The starting design was an 82-residue minibinder that laid its second and third helices against a type II toxin-antitoxin system RelE/ParE family toxin from Verrucomicrobiota. Every structure here was predicted, and every statement about binding was inferred from those predictions, with nothing measured.

Target: MAKKLVISEEAESDLEDIWDYIAMDSPLKADRFIDQLFRKCLDLSELDGVGRQRNELYQGLLSLPHKKFVIFFTREKSKVNIVRILRGSRDLDPLFEDG

Starting design: SPIIKAITKTLTEIYKILVKLFERKKKKGELTDEQEVIAAFNLGMAKHNIKKLKVAPDEEAPQLIQIVTSQLQNAKDAILAN

Modelled complex:
């Protein structure tokens, strides 16, 4: 009983940026890695209870690491919304601040 | 290369056809949630990589063609799944 997976416009842009970053080494590696990230996102729509709470950044936010990146998402009764997919070493405060 | 330009144009036209079909089926409620997200993801990545292909050096073009073709095929399969 899978929830609907929604990938935000910002997360789509993040995926394009990640593809471009890895494609500097190899477009084929970039394609495989982006498919892995997408598969992880699909898994999140099928599994409850997965993800670390990140309410300090944004109320209701969850995170799941994958390699050098972190998937940021929210989980609702019928939907998982992928908010951002960011490199794990990045300063996150400016990305989630109000205003 | 004229051959690479012709292939790129063909992939662009296939992309446009699949987007139109995707949007029509989505509005008619003919896609499951999984079909919709797989199609949208693959069409989005295909659009991005077609842009890359249009400016790619000839040495990189074959890999990008392979990637775009696969992404368009994945989108088509999701849109047309039984």
């Amino acid at each position: 009983m899978a929830k609907k997976l929604v990938i935000s416009e910002e997360a789509e842009s993040d995926l394009e940026d990640i593809w471009d970053y890895i494609a500097m080494d190899s477009p084929l590696k970039a394609d495989r890695f982006i498919d892995q990230l997408f598969r992880k996102c699909l898994d999140l729509s099928e599994l409850d209870g997965v993800g670390r709470q990140r309410n300090e950044l944004y109320q209701g936010l969850l995170s799941l690491p994958h390699k050098k990146f972190v998937i940021f998402f929210t989980r609702e009764k019928s939907k998982v919304n992928i908010v951002r997919i960011l490199r794990g070493s990045r300063d996150l405060d400016p990305l989630f601040e109000d205003g | 290369s004229p051959i690479i330009k012709a292939i790129t144009k063909t992939l662009t036209e296939i992309y446009k056809i699949l987007v139109k079909l995707f949007e029509r089926k989505k509005k008619k409620g003919e896609l499951t949630d999984e079909q919709e997200v797989i199609a949208a993801f693959n069409l989005g990545m295909a659009k991005h990589n077609i842009k890359k292909l249009k400016v790619a050096p000839d040495e990189e073009a074959p890999q990008l063609i392979q990637i775009v073709t696969s992404q368009l095929q994945n989108a088509k399969d999701a849109i047309l799944a039984n």

The binder's second helix ran from the target's strand residues Lys4 and Leu5, across a hydrophobic patch of Leu15, Ile34 and Phe38, to Glu16, Trp19 and Asp20. Its third helix covered target Trp19, Pro27, Leu28 and Asp31. All swaps were made in the binder, each time on the best design so far.

The first mutant was Phe41Ile/Ile67Leu. Phe41 had rested on target Leu15, Ile34 and Phe38, and Ile67 on target Pro27, Leu28 and Asp31. With these swaps, the predicted complex seemed much more loosely bound. No reliable placement emerged, so there were no contacts to read. Removing a broad ring from the hydrophobic patch was a plausible cause, although the swaps were not separated.

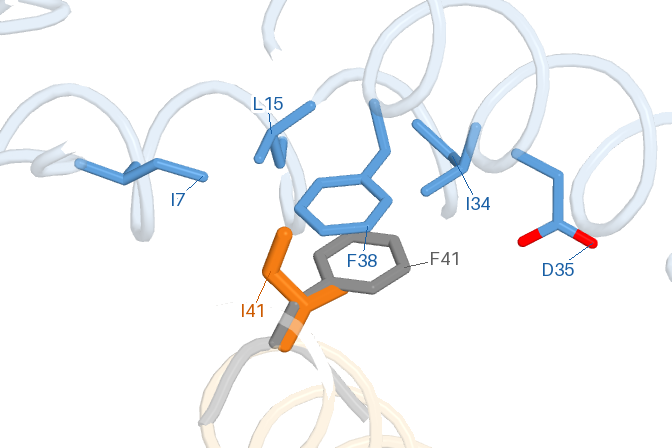
Phe41Ile, overlaid on the earlier pose, near target Leu15, Ile34 and Phe38, with the old side chain gray, the new one orange and target residues blue. Each close-up shows one of several predicted models, with close polar atoms joined by dashes; some don't hold up in repeat predictions, and the text doesn't count them.

Asp33Asn/Lys52Ala changed both ends of the second helix, where Asp33 touched target Lys4 and Lys52 formed a salt bridge with target Asp20. In predicted binding, this was a step backward. Asn33 kept its contact and added a hydrogen bond to the backbone of target Leu5, but Ala52 reached nothing consistently, and binder Met45 left target Ile34. Position 52 may have needed a longer side chain.

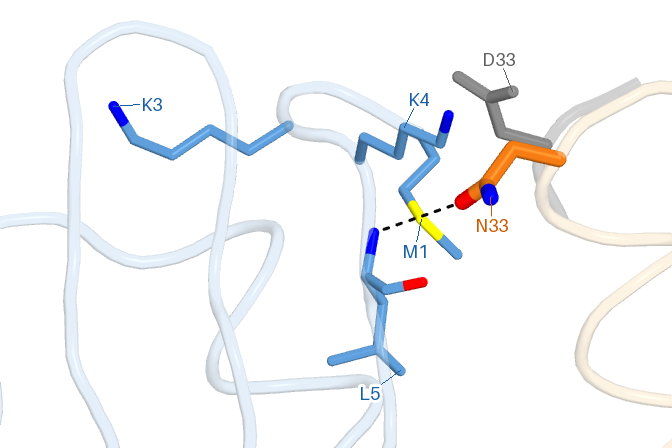
Asp33Asn beside target Lys4 and Leu5.

Gln66Val/Gln71His altered the third helix. Gln66 had only grazed target Leu28, while Gln71 hydrogen-bonded to target Asp31. Computed binding came out much stronger than for the starting design, and both swaps were carried forward. His71 kept the hydrogen bond and also packed against Asp31, whereas Val66 made no lasting contact and binder Val37 lost touch with target Phe38. A rigid ring offering both a donor and a packing surface was the likelier explanation, though neither swap was tested alone.

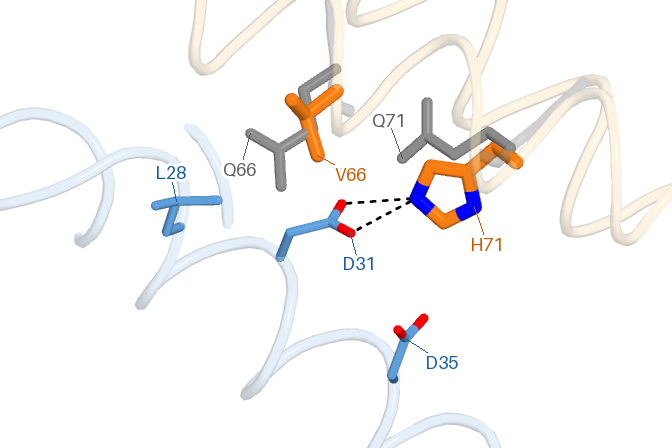
Gln66Val/Gln71His with target Leu28, Asp31 and Asp35.

In Phe41Trp/Met45Arg, the outgoing Phe41 lay on target Ile34 and Phe38, and Met45 on target Trp19 and Ile34. With this pair present, the binder's hold was expected to loosen sharply. Trp41 reached target Leu15 and hydrogen-bonded to Asp35, while Arg45 traded methionine's packing for a salt bridge to target Glu16. Binder Asp33, Ile38 and His48 also lost their usual contacts with target Lys4, Phe38 and Asp20, respectively. The new polar bonds apparently could not repay the disturbed packing.

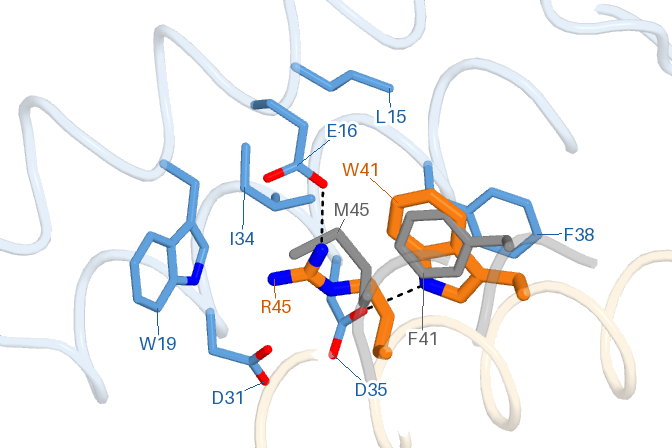
Phe41Trp/Met45Arg among target Glu16, Trp19, Ile34, Asp35 and Phe38.

Phe41Met/Glu60Tyr replaced the same ring on target Ile34 and Phe38, along with a glutamate that skimmed target Pro27. In the model, this appeared to leave the binder far worse at binding. Met41 touched target Leu15 and Phe38 but missed Ile34, and Tyr60 settled against Pro27. A flexible chain was probably a poor substitute for a flat ring in this patch.

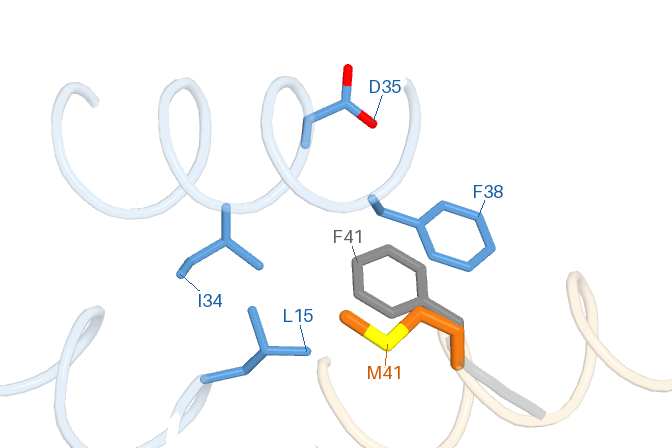
Phe41Met near target Leu15, Ile34 and Phe38.

Ile38Leu/Leu64Phe exchanged the hydrophobic residues lying against target Phe38 and Trp19, respectively. The modelled complex seemed more loosely bound than the best design so far. Both contacts survived, and Phe64 added target Pro27, so the contacts did not explain the decline.

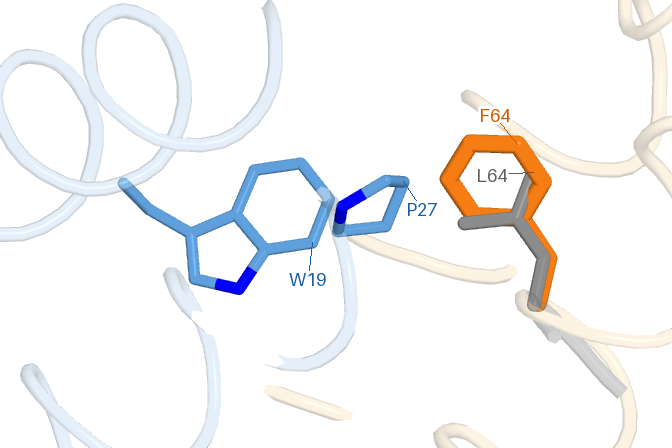
Leu64Phe beside target Trp19 and Pro27.

Val37Ile/Ile38Lys changed neighbours that touched target Leu5 and Phe38, respectively. In terms of predicted binding, the mutant was a setback. Ile37 spread across target Leu5, Ile7, Phe38 and Leu42, and Lys38 stayed on Phe38. However, the binder shifted, gaining polar bonds to the target strand while Met45 and His48 lost their packing on target Ile34 and Glu16. Extra bulk at one end of the helix may have displaced the rest.

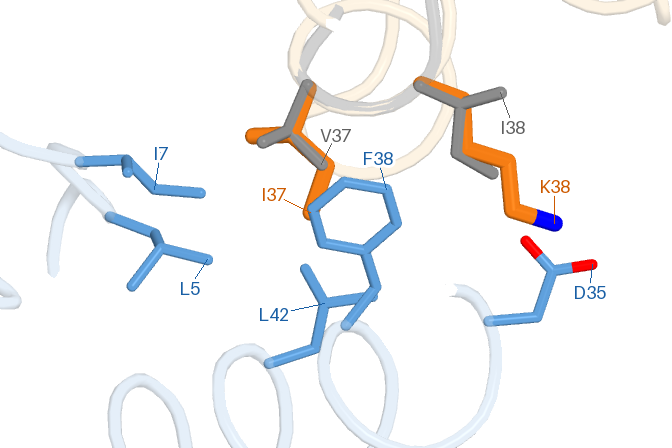
Val37Ile/Ile38Lys near target Leu5, Ile7, Phe38 and Leu42, with the old binder overlaid on the new pose.

Val37Leu/Leu64Val enlarged the residue on target Leu5 and shortened the one on target Trp19. Predicted binding came out far weaker than for the best design so far. The binder had no dependable pose. Crowding at position 37, lost reach at position 64, or both could have been responsible.

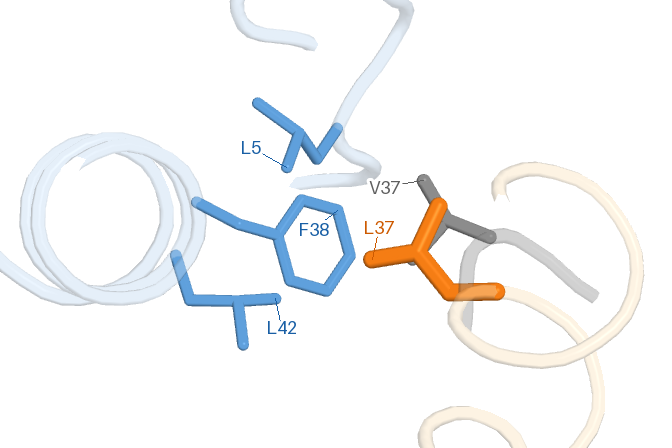
Val37Leu near target Leu5, Phe38 and Leu42.

Phe41Tyr/Ile67Tyr put tyrosines in place of the ring on target Ile34 and Phe38 and the isoleucine on target Pro27, Leu28 and Asp31. With both present, the hold was predicted to slacken greatly. Again, no trustworthy placement emerged. Position 41 had gained only a hydroxyl, so the much bulkier residue at 67 was the stronger suspect.

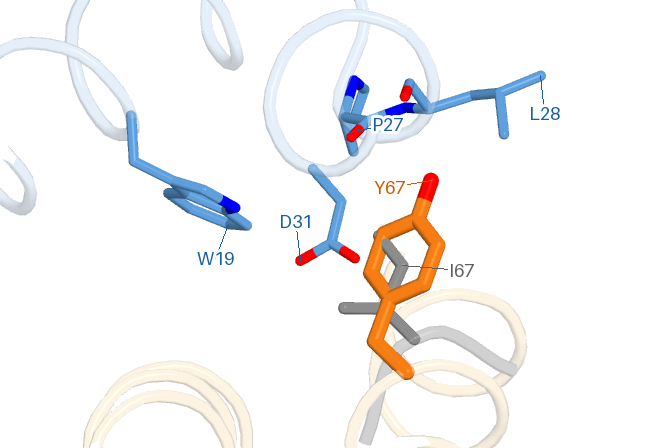
Ile67Tyr near target Pro27, Leu28 and Asp31.

Asn49Val/Ser70Lys replaced an asparagine lying against target Trp19 and a serine with no regular partner. In this model, the pair appeared to leave the binder better at binding, and it joined Gln66Val/Gln71His in the best design so far. Val49 met the tryptophan with a nonpolar surface, Lys70 formed salt bridges with target Asp31 and Asp35, and binder Leu64 gained target Pro27. Either the hydrophobic match or the charge pairing could have helped.

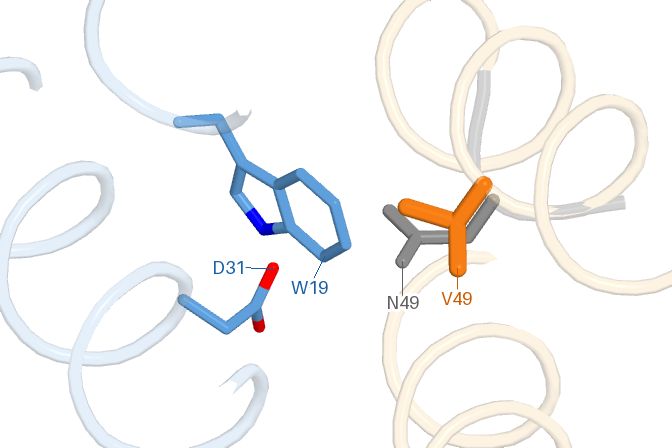
Asn49Val with target Trp19 and Asp31.

Next came Lys52Ala/Ile67Arg. Lys52 now leaned on target Trp19 as well as pairing with Asp20, and Ile67 still covered target Pro27, Leu28 and Asp31. With these swaps, the computed complex seemed less tightly bound. Ala52 touched only target Pro27. Arg67 formed salt bridges with target Asp31 and Asp35, but left Pro27 and approached the like-charged target Arg32, while binder Lys70 lost Asp31. The arginine seemingly competed for an acid already engaged, and cover on Trp19 was lost too.

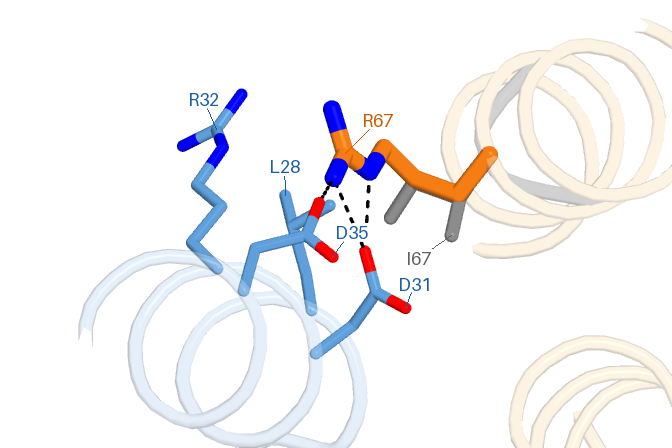
Ile67Arg among target Leu28, Asp31, Arg32 and Asp35, with the old binder overlaid on the new pose.

Phe41Tyr/Glu60Phe revisited the ring on target Ile34 and Phe38 and replaced the glutamate, which now rested on target Pro27. For predicted binding, this was neither a gain nor a loss, so the swaps were not kept. Tyr41 preserved the packing and hydrogen-bonded to target Asp35, while Phe60 found no stable partner. Tyrosine evidently could fit at 41, pointing further to Ile67Tyr in the earlier tyrosine pair.

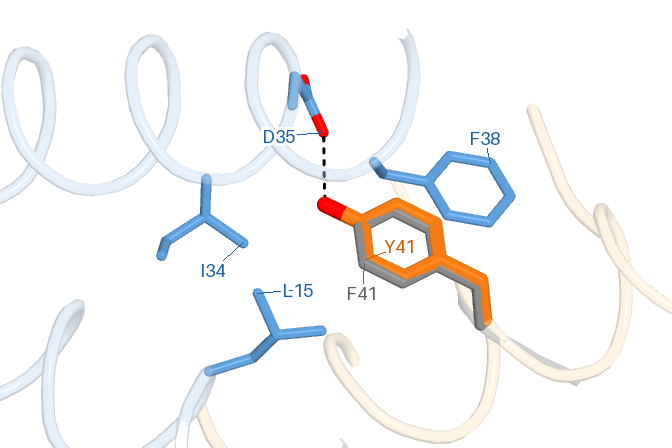
Phe41Tyr among target Ile34, Asp35 and Phe38.

Val37Pro/Glu60Lys altered the contacts with target Leu5 and Pro27. Modelled binding came out about equal to the best design so far, which was retained. Pro37 stayed on Leu5, Lys60 disengaged, and binder Glu36 gained a salt bridge with target Lys4. Proline was probably tolerated because it is compact and sat near the start of the helix, where it is least disruptive.

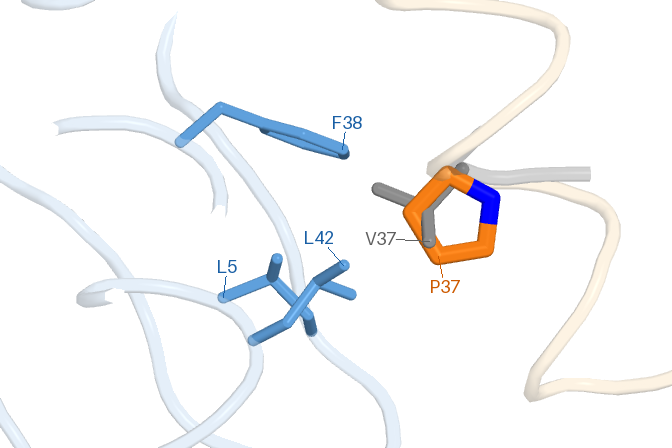
Val37Pro near target Leu5, Phe38 and Leu42.

Val37Phe/Val49Ala replaced the valines on target Leu5 and Trp19. With this pair, the binder's hold was expected to loosen. Phe37 touched target Leu5, Ile7, Phe38 and Leu42, while Ala49 fell short of Trp19. Uncovering the tryptophan was a plausible cost, and once more a larger residue at 37 brought added contacts without an overall benefit.

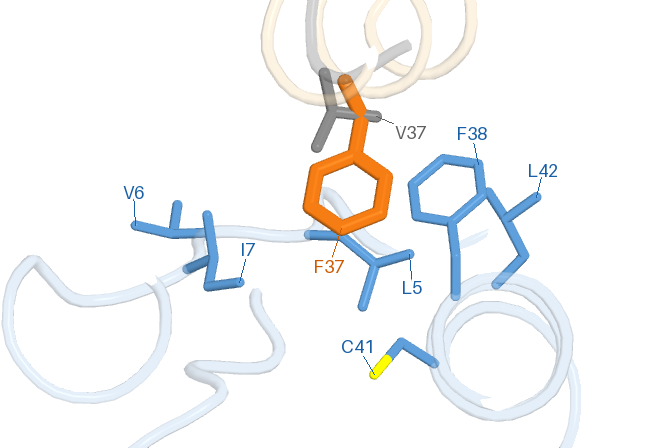
Val37Phe among target Leu5, Ile7, Phe38 and Leu42.

Lys52Phe/Glu60Ile removed the lysine on target Trp19 and Asp20 and the glutamate on target Pro27. In the model, the binder appeared no better or worse at binding, and the pair was set aside. Phe52 kept the Trp19 contact without the salt bridge, and Ile60 made no lasting contact. Compared with the alanine mutants, this suggested that bulk at 52 mattered more than charge.

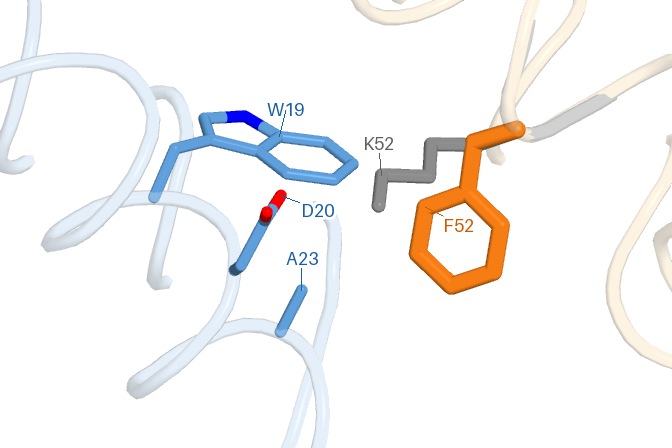
Lys52Phe beside target Trp19 and Asp20.

Ile38Ala/Lys70Thr shortened the residue on target Phe38 and the one paired with target Asp31 and Asp35. The predicted complex seemed about as tightly bound as before, and neither swap was adopted. Ala38 only brushed Phe38, and Thr70 lost the salt bridges. Those bridges therefore looked dispensable, hinting that Val49 had supplied much of the earlier gain.

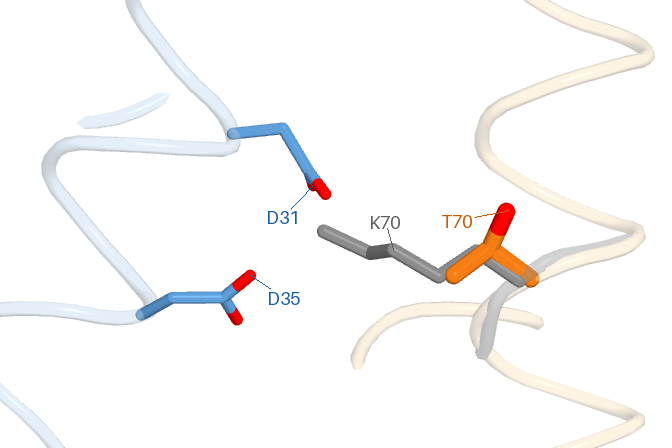
Lys70Thr near target Asp31 and Asp35.

Glu60Val/Ile67Leu changed the glutamate on target Pro27 and the isoleucine on target Pro27, Leu28 and Asp31. In computed binding, it was neither an advance nor a retreat, and it was not carried forward. Val60 skimmed Pro27, while Leu67 kept all of isoleucine's partners. A similarly sized aliphatic residue apparently sufficed, implicating Phe41Ile in the first mutant, although the background had since changed.

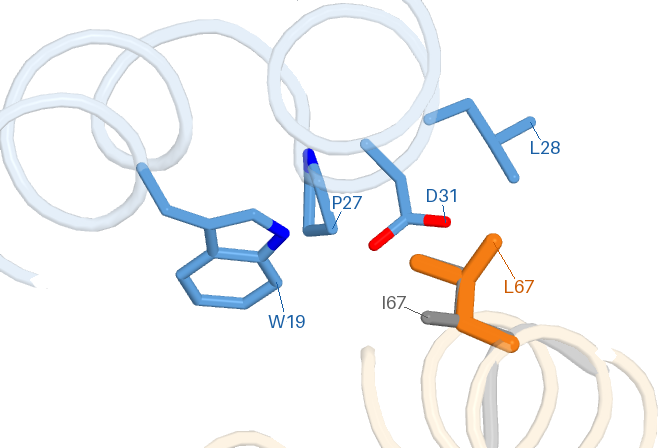
Ile67Leu among target Pro27, Leu28 and Asp31.

Asp33Ala/Ile38Tyr replaced the residues on target Lys4 and Phe38. Predicted binding came out roughly level with the best design so far, which again stayed in place. Ala33 scarcely reached Lys4, and Tyr38 lay against Phe38. Both positions seemed permissive, probably because they lay at the edge of the interface.

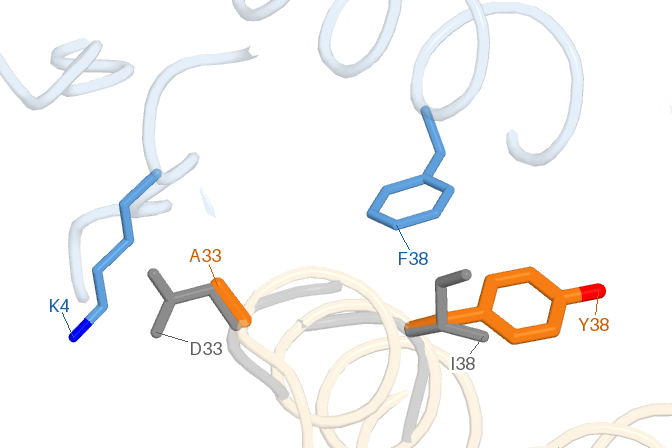
Asp33Ala/Ile38Tyr beside target Lys4 and Phe38.

The best design overall was Asn49Val/Gln66Val/Ser70Lys/Gln71His. Its interface was modelled with confidence, and its predicted binding was far better than that of the starting design.

Final design: SPIIKAITKTLTEIYKILVKLFERKKKKGELTDEQEVIAAFNLGMAKHVIKKLKVAPDEEAPQLIVIVTKHLQNAKDAILAN

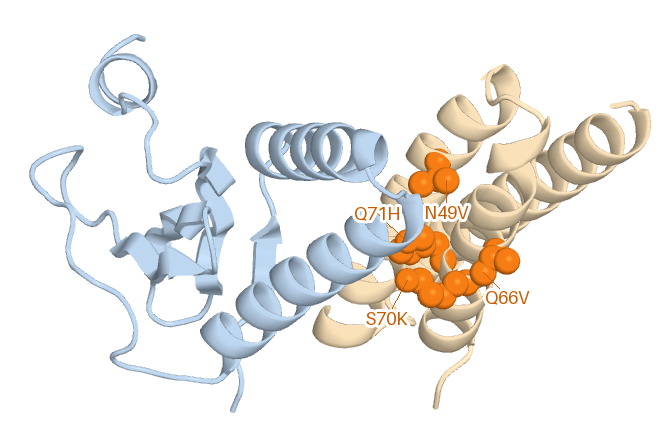
The whole final complex, with the target pale blue, the binder pale orange and the side chains that differ from the start as orange spheres.

For this target, the predictions favored a well-fitted hydrophobic interface, though paired swaps left each position's role an inference. Binder position 41 wanted phenylalanine or tyrosine over target Ile34 and Phe38. Target Trp19 was best surrounded by binder Met45, Val49, Leu64 and a long or bulky residue at 52, with His48 also bonding to target Asp20. Binder position 67 suited isoleucine or leucine over target Pro27 and Leu28, histidine at 71 suited target Asp31, and position 37 favored a compact residue on target Leu5. Binder positions 33, 38, 60 and 70 accepted varied side chains.

The predictions argued against enlarging binder position 37, resizing 64, trimming 49 or 52 to alanine, placing isoleucine, methionine or tryptophan at 41, and putting arginine at 45 or arginine or tyrosine at 67. Above all, they did not favor trading hydrophobic packing for extra salt bridges.